# Editing a nanobody against a bacterial Tyr recombinase domain-containing protein

Target, a Tyr recombinase domain-containing protein: MPKVDRNGQAAVLQVDDLDRVFAQLPQPHRLIFQIAYYTAARIGEVVQLQAEDVLKSHLVYRAQNTKTKRTREVAIAPPLRKLLDQAQLPRSGYLFPGRFGWHLTTRACDKALREAVDYLGIRGVSTHSFRRSLLTYLHFEKGHSLRTLQQITQHQDIGNLAKYLEVGKLEADEALRSAWE

Starting nanobody binder, numbered sequentially along its chain: QVQLVESGGGVVQPGRSLRLSCAASGSISNIRAMGWYRQAPGKQRELVASINLVGGPKNYADSVKGRFTISRDNSKNTMYLQMNSLKPEDTAVYYCYAFEAVFDDDLYETEYDYWGQGTQVTVSS

Predicted structure:
Amino acid sequence: MPKVDRNGQAAVLQVDDLDRVFAQLPQPHRLIFQIAYYTAARIGEVVQLQAEDVLKSHLVYRAQNTKTKRTREVAIAPPLRKLLDQAQLPRSGYLFPGRFGWHLTTRACDKALREAVDYLGIRGVSTHSFRRSLLTYLHFEKGHSLRTLQQITQHQDIGNLAKYLEVGKLEADEALRSAWE
Amino acid sequence: QVQLVESGGGVVQPGRSLRLSCAASGSISNIRAMGWYRQAPGKQRELVASINLVGGPKNYADSVKGRFTISRDNSKNTMYLQMNSLKPEDTAVYYCYAFEAVFDDDLYETEYDYWGQGTQVTVSS
């Protein structure tokens, strides 16, 4: 199945498709993608998490492990807390160990995702779909501003965030039409 | 590109020792682990020992624990396998191995495996 939609970007997954994809993924890959979803993180950030990065109320994405090179502390949503508590995560080192004391690689995660979405017949899904799906949900369903989302994702340019969310003419037209209802 | 060059193999009597060396050269800054595999005639290649180069643990096959020691000289980019109390069962071609993991600008990670040409270790009377 293609990794991108017709606009060349990772697909945004509706809640039902998210649930189907999560259910099809094996552990530990399922939890990795669930963390990426609930924290709006890149998969490359999630695979580098260590045991000490999981705090009571926040996950810590260390500066050296982020694209922006800035430490990001992300609140742990209640459904994510439940998943983390049930997972019996390692008490030290990487949360998701791979070969040779290294972490599980993003290529390994992408392979697991490919197998799941090919089985389900879902098009355009990539490792970026989970981050996009949460941000789309927060903006369009929950009404949070792009400025608020920028604080979650640490995008430097709000225009890049707007492109990432595919805020297009149809959405802009609808905002104007619905403003006085 | 990474190049791996083994040395130190040979023929020895049971109970004796050998030290294998593996020198790494080329674009080695993203090598995350190194190790030794071996393949005896008619058997699958198996991991013997590995060492994490980013401060992680060493790992050993159960059949060699307590007898073999993996180590590294950071100044020479060289890995060693000290093989003590050798047994006929240790007879195999020993391969140096390196694991590379590289993140691109989008934090997509690609892994590469590099193999040496192998060095024969023969333990016989």
């Amino acid at each position: 199945m293609p990794k991108v939609d017709r606009n060349g970007q990772a697909a945004v997954l509706q809640v039902d498709d998210l649930d189907r994809v999560f259910a099809q993924l094996p552990q530990p890959h399922r939890l990795i993608f669930q963390i990426a979803y609930y924290t709006a993180a890149r998969i490359g950030e999630v695979v580098q998490l260590q045991a000490e990065d999981v705090l009571k109320s926040h996950l810590v994405y260390r500066a050296q492990n982020t694209k922006t090179k800035r430490t990001r502390e992300v609140a742990i949503a209640p459904p994510l807390r439940k998943l983390l508590d049930q997972a019996q995560l390692p008490r030290s080192g990487y949360l998701f160990p791979g070969r040779f004391g290294w972490h599980l690689t993003t290529r390994a995660c992408d392979k697991a995702l490919r197998e799941a979405v090919d089985y389900l017949g879902i098009r355009g899904v990539s490792t970026h779909s989970f981050r996009r799906s949460l941000l789309t949900y927060l903006h369009f369903e929950k009404g949070h501003s792009l400025r608020t989302l920028q604080q979650i994702t640490q995008h430097q340019d709000i225009g890049n965030l707007a492109k990432y969310l595919e805020v297009g003419k149809l959405e802009a037209d609808e905002a104007l039409r619905s403003a006085w209802e | 590109q990474v190049q791996l060059v083994e040395s130190g193999g040979g023929v020895v009597q049971p109970g004796r020792s050998l030290r294998l060396s593996c020198a790494a050269s080329g674009s080695i800054s993203n090598i995350r682990a190194m190790g030794w595999y071996r393949q005896a005639p008619g058997k699958q290649r198996e991991l013997v020992a590995s060492i994490n180069l980013v401060g992680g643990p060493k790992n050993y096959a159960d059949s060699v624990k307590g007898r073999f020691t993996i180590s590294r000289d950071n100044s020479k980019n060289t890995m060693y396998l000290q093989m003590n109390s050798l047994k006929p069962e240790d007879t195999a071609v020993y391969y140096c191995y390196a694991f590379e993991a590289v993140f691109d600008d989008d934090l997509y990670e690609t892994e590469y495996d590099y193999w040496g040409q192998g060095t024969q270790v023969t333990v016989s009377s």

All structures and outcomes here are computed predictions, with nothing measured in a lab.

## Aspartate 105 to proline

Binder Asp105, in the CDR3 loop, only grazes target Lys67. What happens with proline there?

The edit is predicted to impair binding and is dropped. No reliable pose emerges, but proline may restrict the loop's shape.

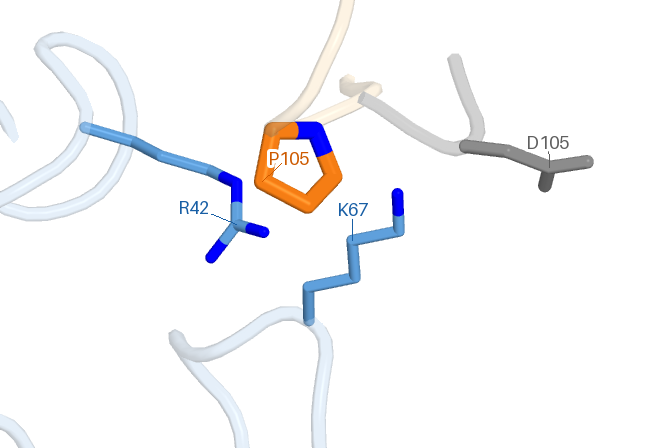
Aspartate 105 to proline near target Arg42 and Lys67, with the old side chain gray, the new orange and target residues blue. Here and below, any dashes link polar atoms that lie close in one sampled model; the text goes by what most predictions agree on, which may be fewer bonds.

## Alanine 33 to valine, serine 50 to lysine, phenylalanine 99 to glutamine, glutamate 109 to leucine

Binder Ala33, Ser50 and Phe99 all touch target Phe100, while binder Glu109 hydrogen-bonds to target Trp102, Thr106 and Arg107. How does replacing all four fare?

The predicted effect is strongly negative, and the starting design stays. The variant cannot be placed confidently, and no single edit can be blamed.

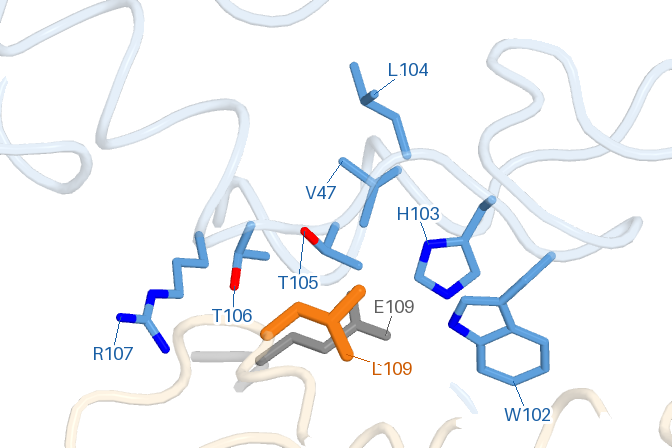
Glutamate 109 to leucine near target Trp102, Thr105, Thr106 and Arg107.

## Arginine 32 to phenylalanine

In CDR1, binder Arg32 lies against target Trp102. Would an aromatic ring suit that spot?

It is computed to be highly unfavorable and is discarded. Without a dependable pose, we can only suspect that arginine's reach or charge matters.

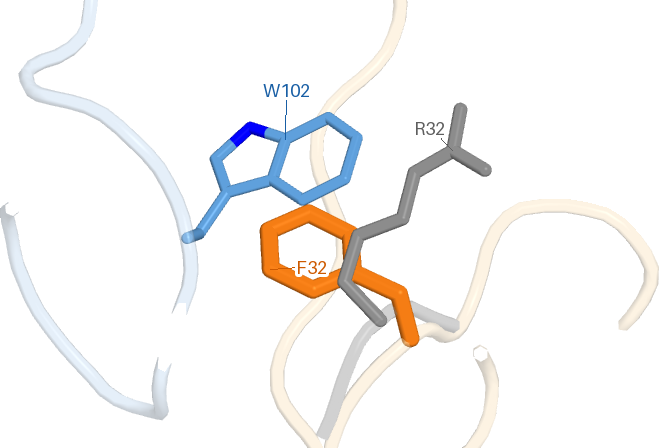
Arginine 32 to phenylalanine beside target Trp102.

## Alanine 33 to glycine

Binder Ala33, also in CDR1, rests on target Phe100. What does removing its methyl group do?

This is predicted to impair binding greatly, so alanine stays. The pose is uncertain; glycine may leave a gap or loosen the backbone.

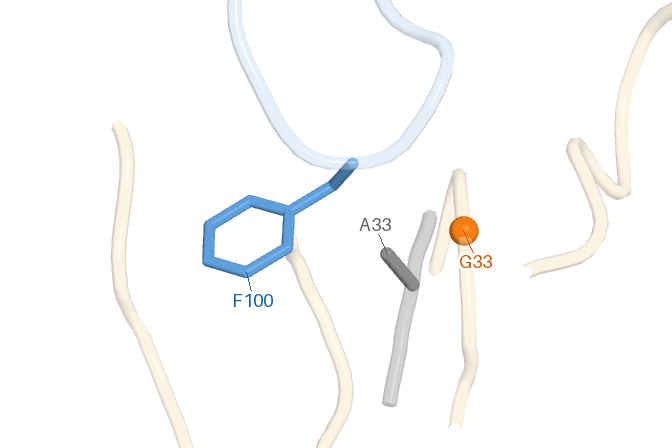
Alanine 33 to glycine beside target Phe100.

## Glutamate 111 to aspartate

In CDR3, binder Glu111 forms a salt bridge with target Arg99 and hydrogen-bonds to target Thr105. What if the acid is one carbon shorter?

The predicted effect is positive, making this the best design so far. Asp111 keeps the salt bridge and touches target Thr105 without the hydrogen bond. These contacts do not explain the gain.

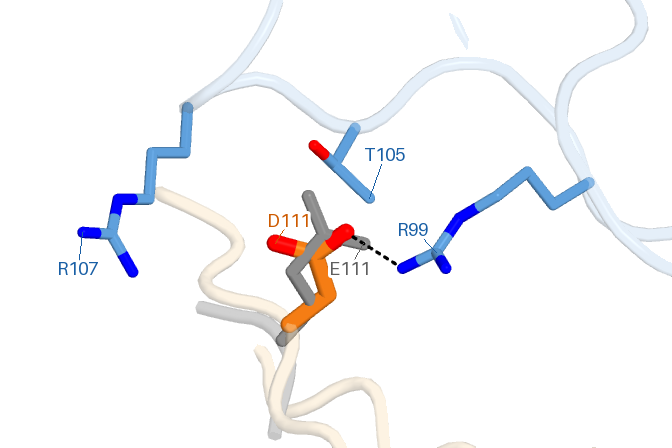
Glutamate 111 to aspartate among target Arg99, Thr105 and Arg107.

## Arginine 32 to leucine

How does a branched, hydrophobic side chain fare where binder Arg32 meets target Trp102?

Leucine is computed to be very unfavorable and is not kept. It yields no trustworthy pose and, like phenylalanine, suggests that hydrophobicity is not enough here.

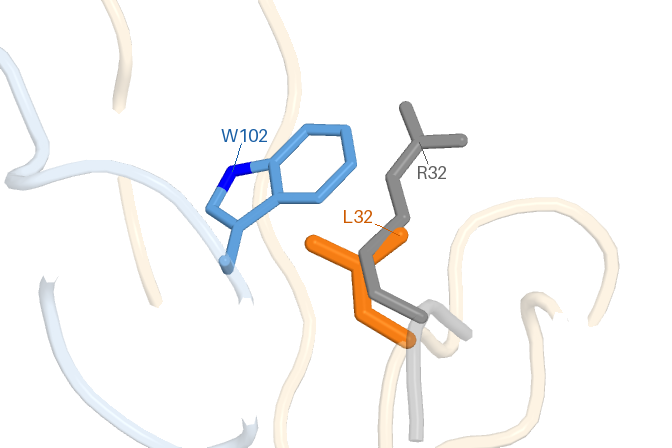
Arginine 32 to leucine beside target Trp102.

## Isoleucine 31 to valine, phenylalanine 99 to tryptophan, valine 102 to lysine, aspartate 111 to glutamate

Binder Ile31 and Val102 make no lasting target contact. Binder Phe99 touches target Arg99, Phe100 and Trp102, and binder Asp111 pairs with that arginine. What do these edits do together?

They are predicted to improve binding, and all carry forward. Binder Trp99 touches target Phe100, Trp102 and Thr105, while the restored Glu111 hydrogen-bonds to that threonine but makes no salt bridge. Binder Ala101 loses contact with target Trp102. The larger ring may fit the aromatic patch better, though no variant isolates it.

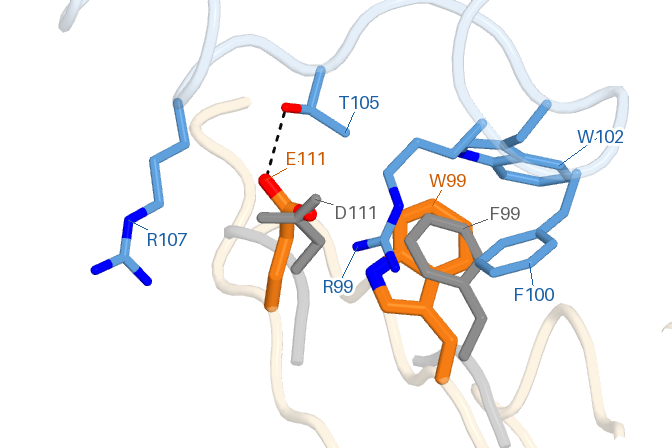
Phenylalanine 99 to tryptophan and aspartate 111 to glutamate near target Arg99, Phe100, Trp102 and Thr105.

## Arginine 32 to lysine, serine 50 to threonine, tryptophan 99 to serine

Binder Arg32 touches target Trp102, binder Ser50 in CDR2 touches target Phe100, and binder Trp99 meets both. What follows from changing all three?

The predicted effect is sharply negative, and the edits are dropped. No convincing pose appears. Losing the large ring is a plausible cause, but either conservative edit could contribute.

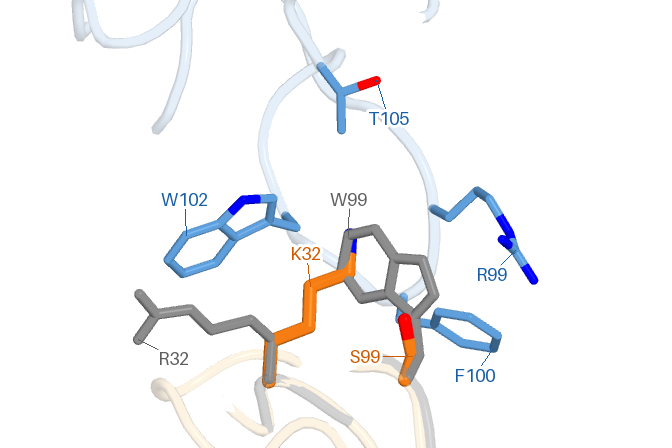
Tryptophan 99 to serine and arginine 32 to lysine near target Phe100 and Trp102.

## Glycine 55 to serine, proline 57 to glutamate, tyrosine 108 to aspartate

In CDR2, binder Gly55 has no regular target partner and Pro57 brushes target Gly101. In CDR3, binder Tyr108 lies against target Thr106, Arg107 and Asp110. How does a more polar set compare?

It is computed to be favorable and becomes the best design so far. The CDR2 edits add no contacts of their own, but Asp108 hydrogen-bonds to target His128. Binder Arg32 and Asn52 gain hydrogen bonds to target Trp102, while binder Glu109 loses its bond there. This rearranged network may explain the gain, which belongs to the edits as a group.

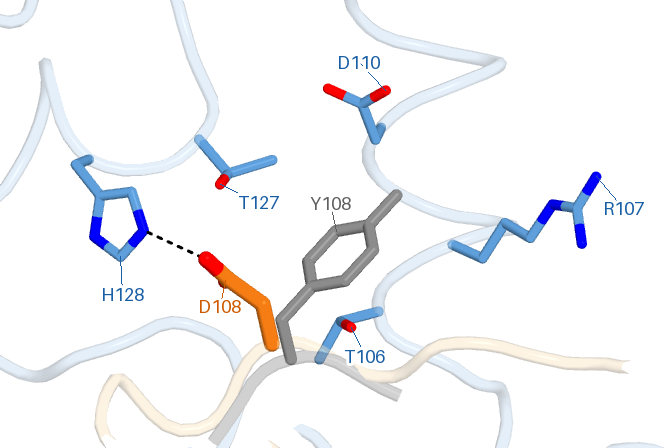
Tyrosine 108 to aspartate among target Thr106, Arg107, Asp110 and His128.

## Arginine 32 to phenylalanine, tyrosine 97 to arginine, aspartate 105 to proline

Binder Arg32 contacts target Trp102, binder Tyr97 engages target Arg99 and Phe100, and binder Asp105 skims target Lys67. What does this combination bring?

It is predicted to impair binding severely and is set aside. The pose is unresolved. Two of these edits were already unfavorable alone, and Arg97 might also repel target Arg99.

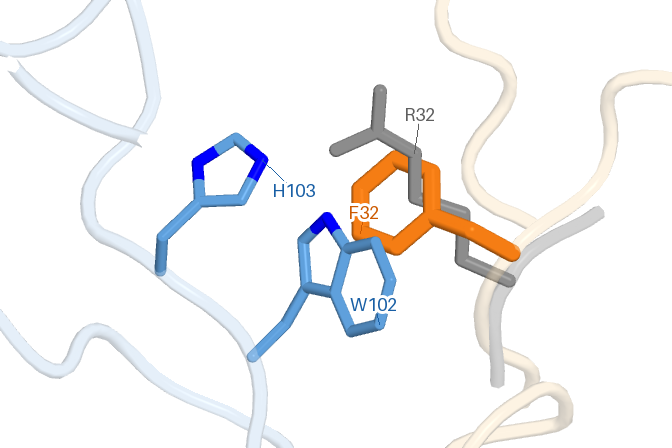
Arginine 32 to phenylalanine near target Trp102 and His103.

## Aspartate 105 to serine, aspartate 106 to lysine, leucine 107 to asparagine, aspartate 108 to histidine

Binder Asp105 grazes target Lys67, with which binder Asp106 forms a salt bridge. Binder Leu107 nestles among target Arg42, Glu45, Thr66 and Lys67, and binder Asp108 bonds to target His128. What if this whole stretch changes?

The predicted effect is heavily negative, so the stretch stays as it was. Asn107 only brushes target Arg42, and the other edited residues make no stable contact. Lost packing and a lysine in place of target Lys67's acidic partner may both contribute.

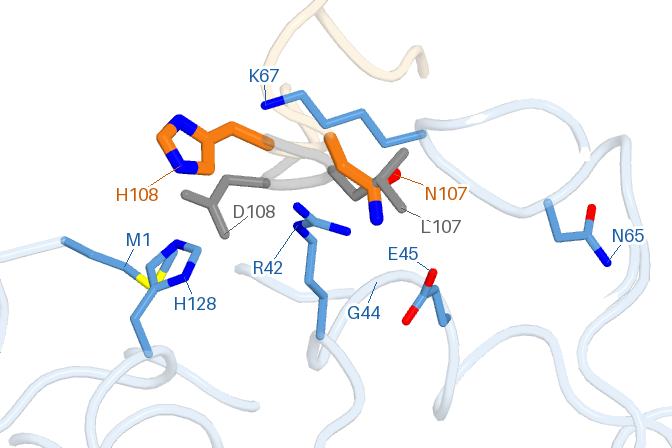
Leucine 107 to asparagine and aspartate 108 to histidine near target Arg42, Glu45, Lys67 and His128.

## Tyrosine 97 to phenylalanine

Binder Tyr97, at the start of CDR3, hydrogen-bonds to target Arg99 and leans on target Phe100. What happens without its hydroxyl?

The edit is computed to be strongly unfavorable and is rejected. Phe97 still touches target Phe100, but the hydrogen bond disappears and the binder shifts. The hydroxyl probably helps set the pose.

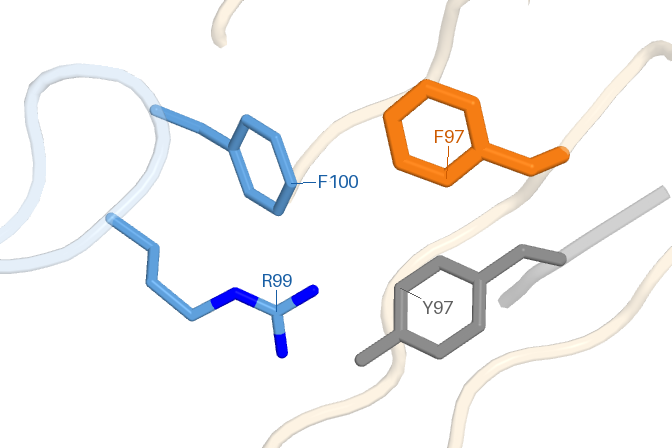
Tyrosine 97 to phenylalanine beside target Arg99 and Phe100.

## Asparagine 52 to glutamine, aspartate 105 to threonine, aspartate 108 to glutamate, glutamate 109 to leucine

Hydrogen bonds link binder Asn52 to target Phe100 and Trp102, binder Asp108 to target His128, and binder Glu109 to target Thr106. Binder Asp105 just reaches target Lys67. How does this variant fare?

It is predicted to impair binding greatly and is dropped. No firm pose is available to explain why, though leucine cannot make glutamate's side-chain hydrogen bonds.

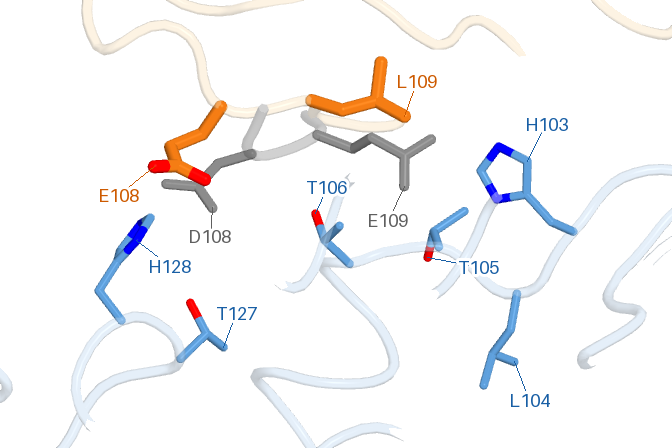
Glutamate 109 to leucine and aspartate 108 to glutamate near target Thr105, Thr106 and His128.

## Glutamate 111 to glutamine

Binder Glu111 hydrogen-bonds to target Thr105 and touches target Arg107. What does a neutral side chain of similar size do?

The predicted effect is strongly negative, so glutamate stays. Gln111 hardly meets either residue, and binder Arg32 and Asn52 lose their hydrogen bonds to target Trp102. Since both acids appear in favored designs, negative charge near the target's arginines probably matters.

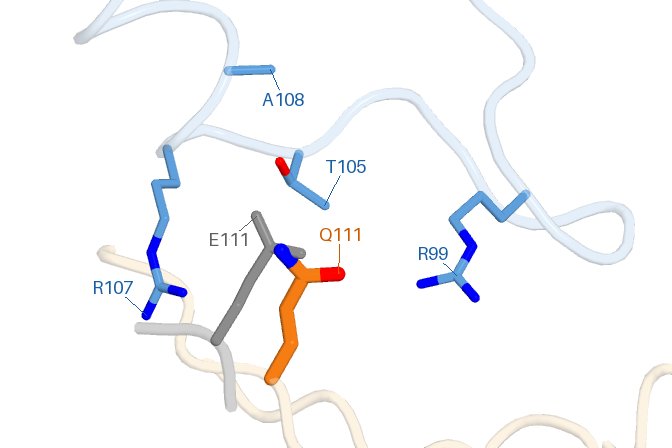
Glutamate 111 to glutamine among target Arg99, Thr105 and Arg107.

## Arginine 32 to lysine, tryptophan 99 to phenylalanine, aspartate 108 to glutamate

Binder Arg32 and Trp99 both touch target Trp102, and binder Asp108 bonds to target His128. What comes of replacing each with a chemical relative?

The variant is computed to be highly unfavorable and is not adopted. Lys32 and Phe99 still touch target Trp102, and Glu108 bonds to target His128. However, that tryptophan loses its bond to the binder's backbone at 32 and its contacts with binder Asn52 and Val54. Its renewed contacts with binder Ala101 and Glu109 apparently do not compensate.

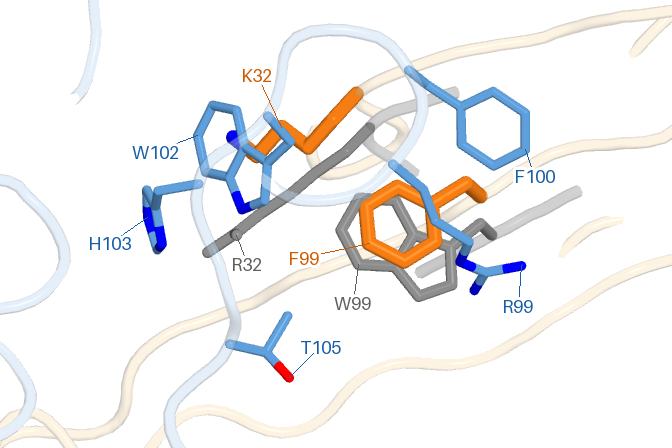
Tryptophan 99 to phenylalanine and arginine 32 to lysine near target Arg99, Phe100 and Trp102.

## What does this target want?

The best design overall: QVQLVESGGGVVQPGRSLRLSCAASGSISNVRAMGWYRQAPGKQRELVASINLVSGEKNYADSVKGRFTISRDNSKNTMYLQMNSLKPEDTAVYYCYAWEAKFDDDLDETEYDYWGQGTQVTVSS

It carries isoleucine 31 to valine, glycine 55 to serine, proline 57 to glutamate, phenylalanine 99 to tryptophan, valine 102 to lysine and tyrosine 108 to aspartate. Together these are predicted to improve binding greatly over the start, with moderate confidence in the modelled interface.

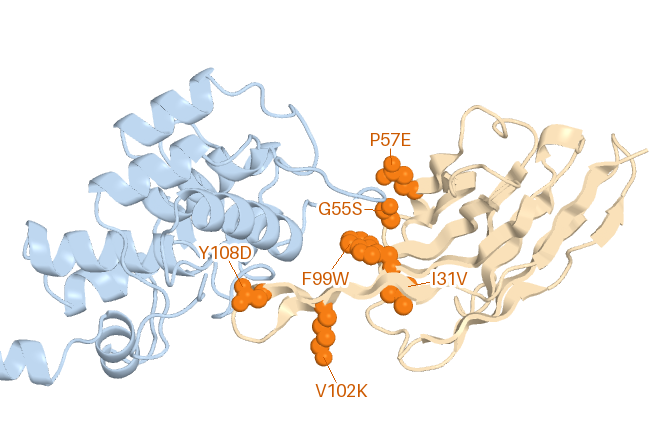
The final complex, with the target pale blue, the binder pale orange and side chains that differ from the start as orange spheres.

The predictions favor surrounding target Phe100 and Trp102 with the binder's Arg32, small Ala33 and Ser50, hydrogen-bonding Asn52 and a large aromatic at 99. They also favor tyrosine at binder position 97, its hydroxyl reaching target Arg99, and an acid at binder position 111. Along CDR3, they favor leucine at 107 and acids at 106, 108 and 109, the acids facing target Lys67, His128 and Thr106 respectively.

Preferences at binder positions 50, 52, 99 and 106 to 109 rest on combined edits and are less certain. Single edits give the clearest predictions of what to avoid in the binder: phenylalanine or leucine at 32, glycine at 33, a missing hydroxyl at 97, proline at 105 and a neutral amide at 111.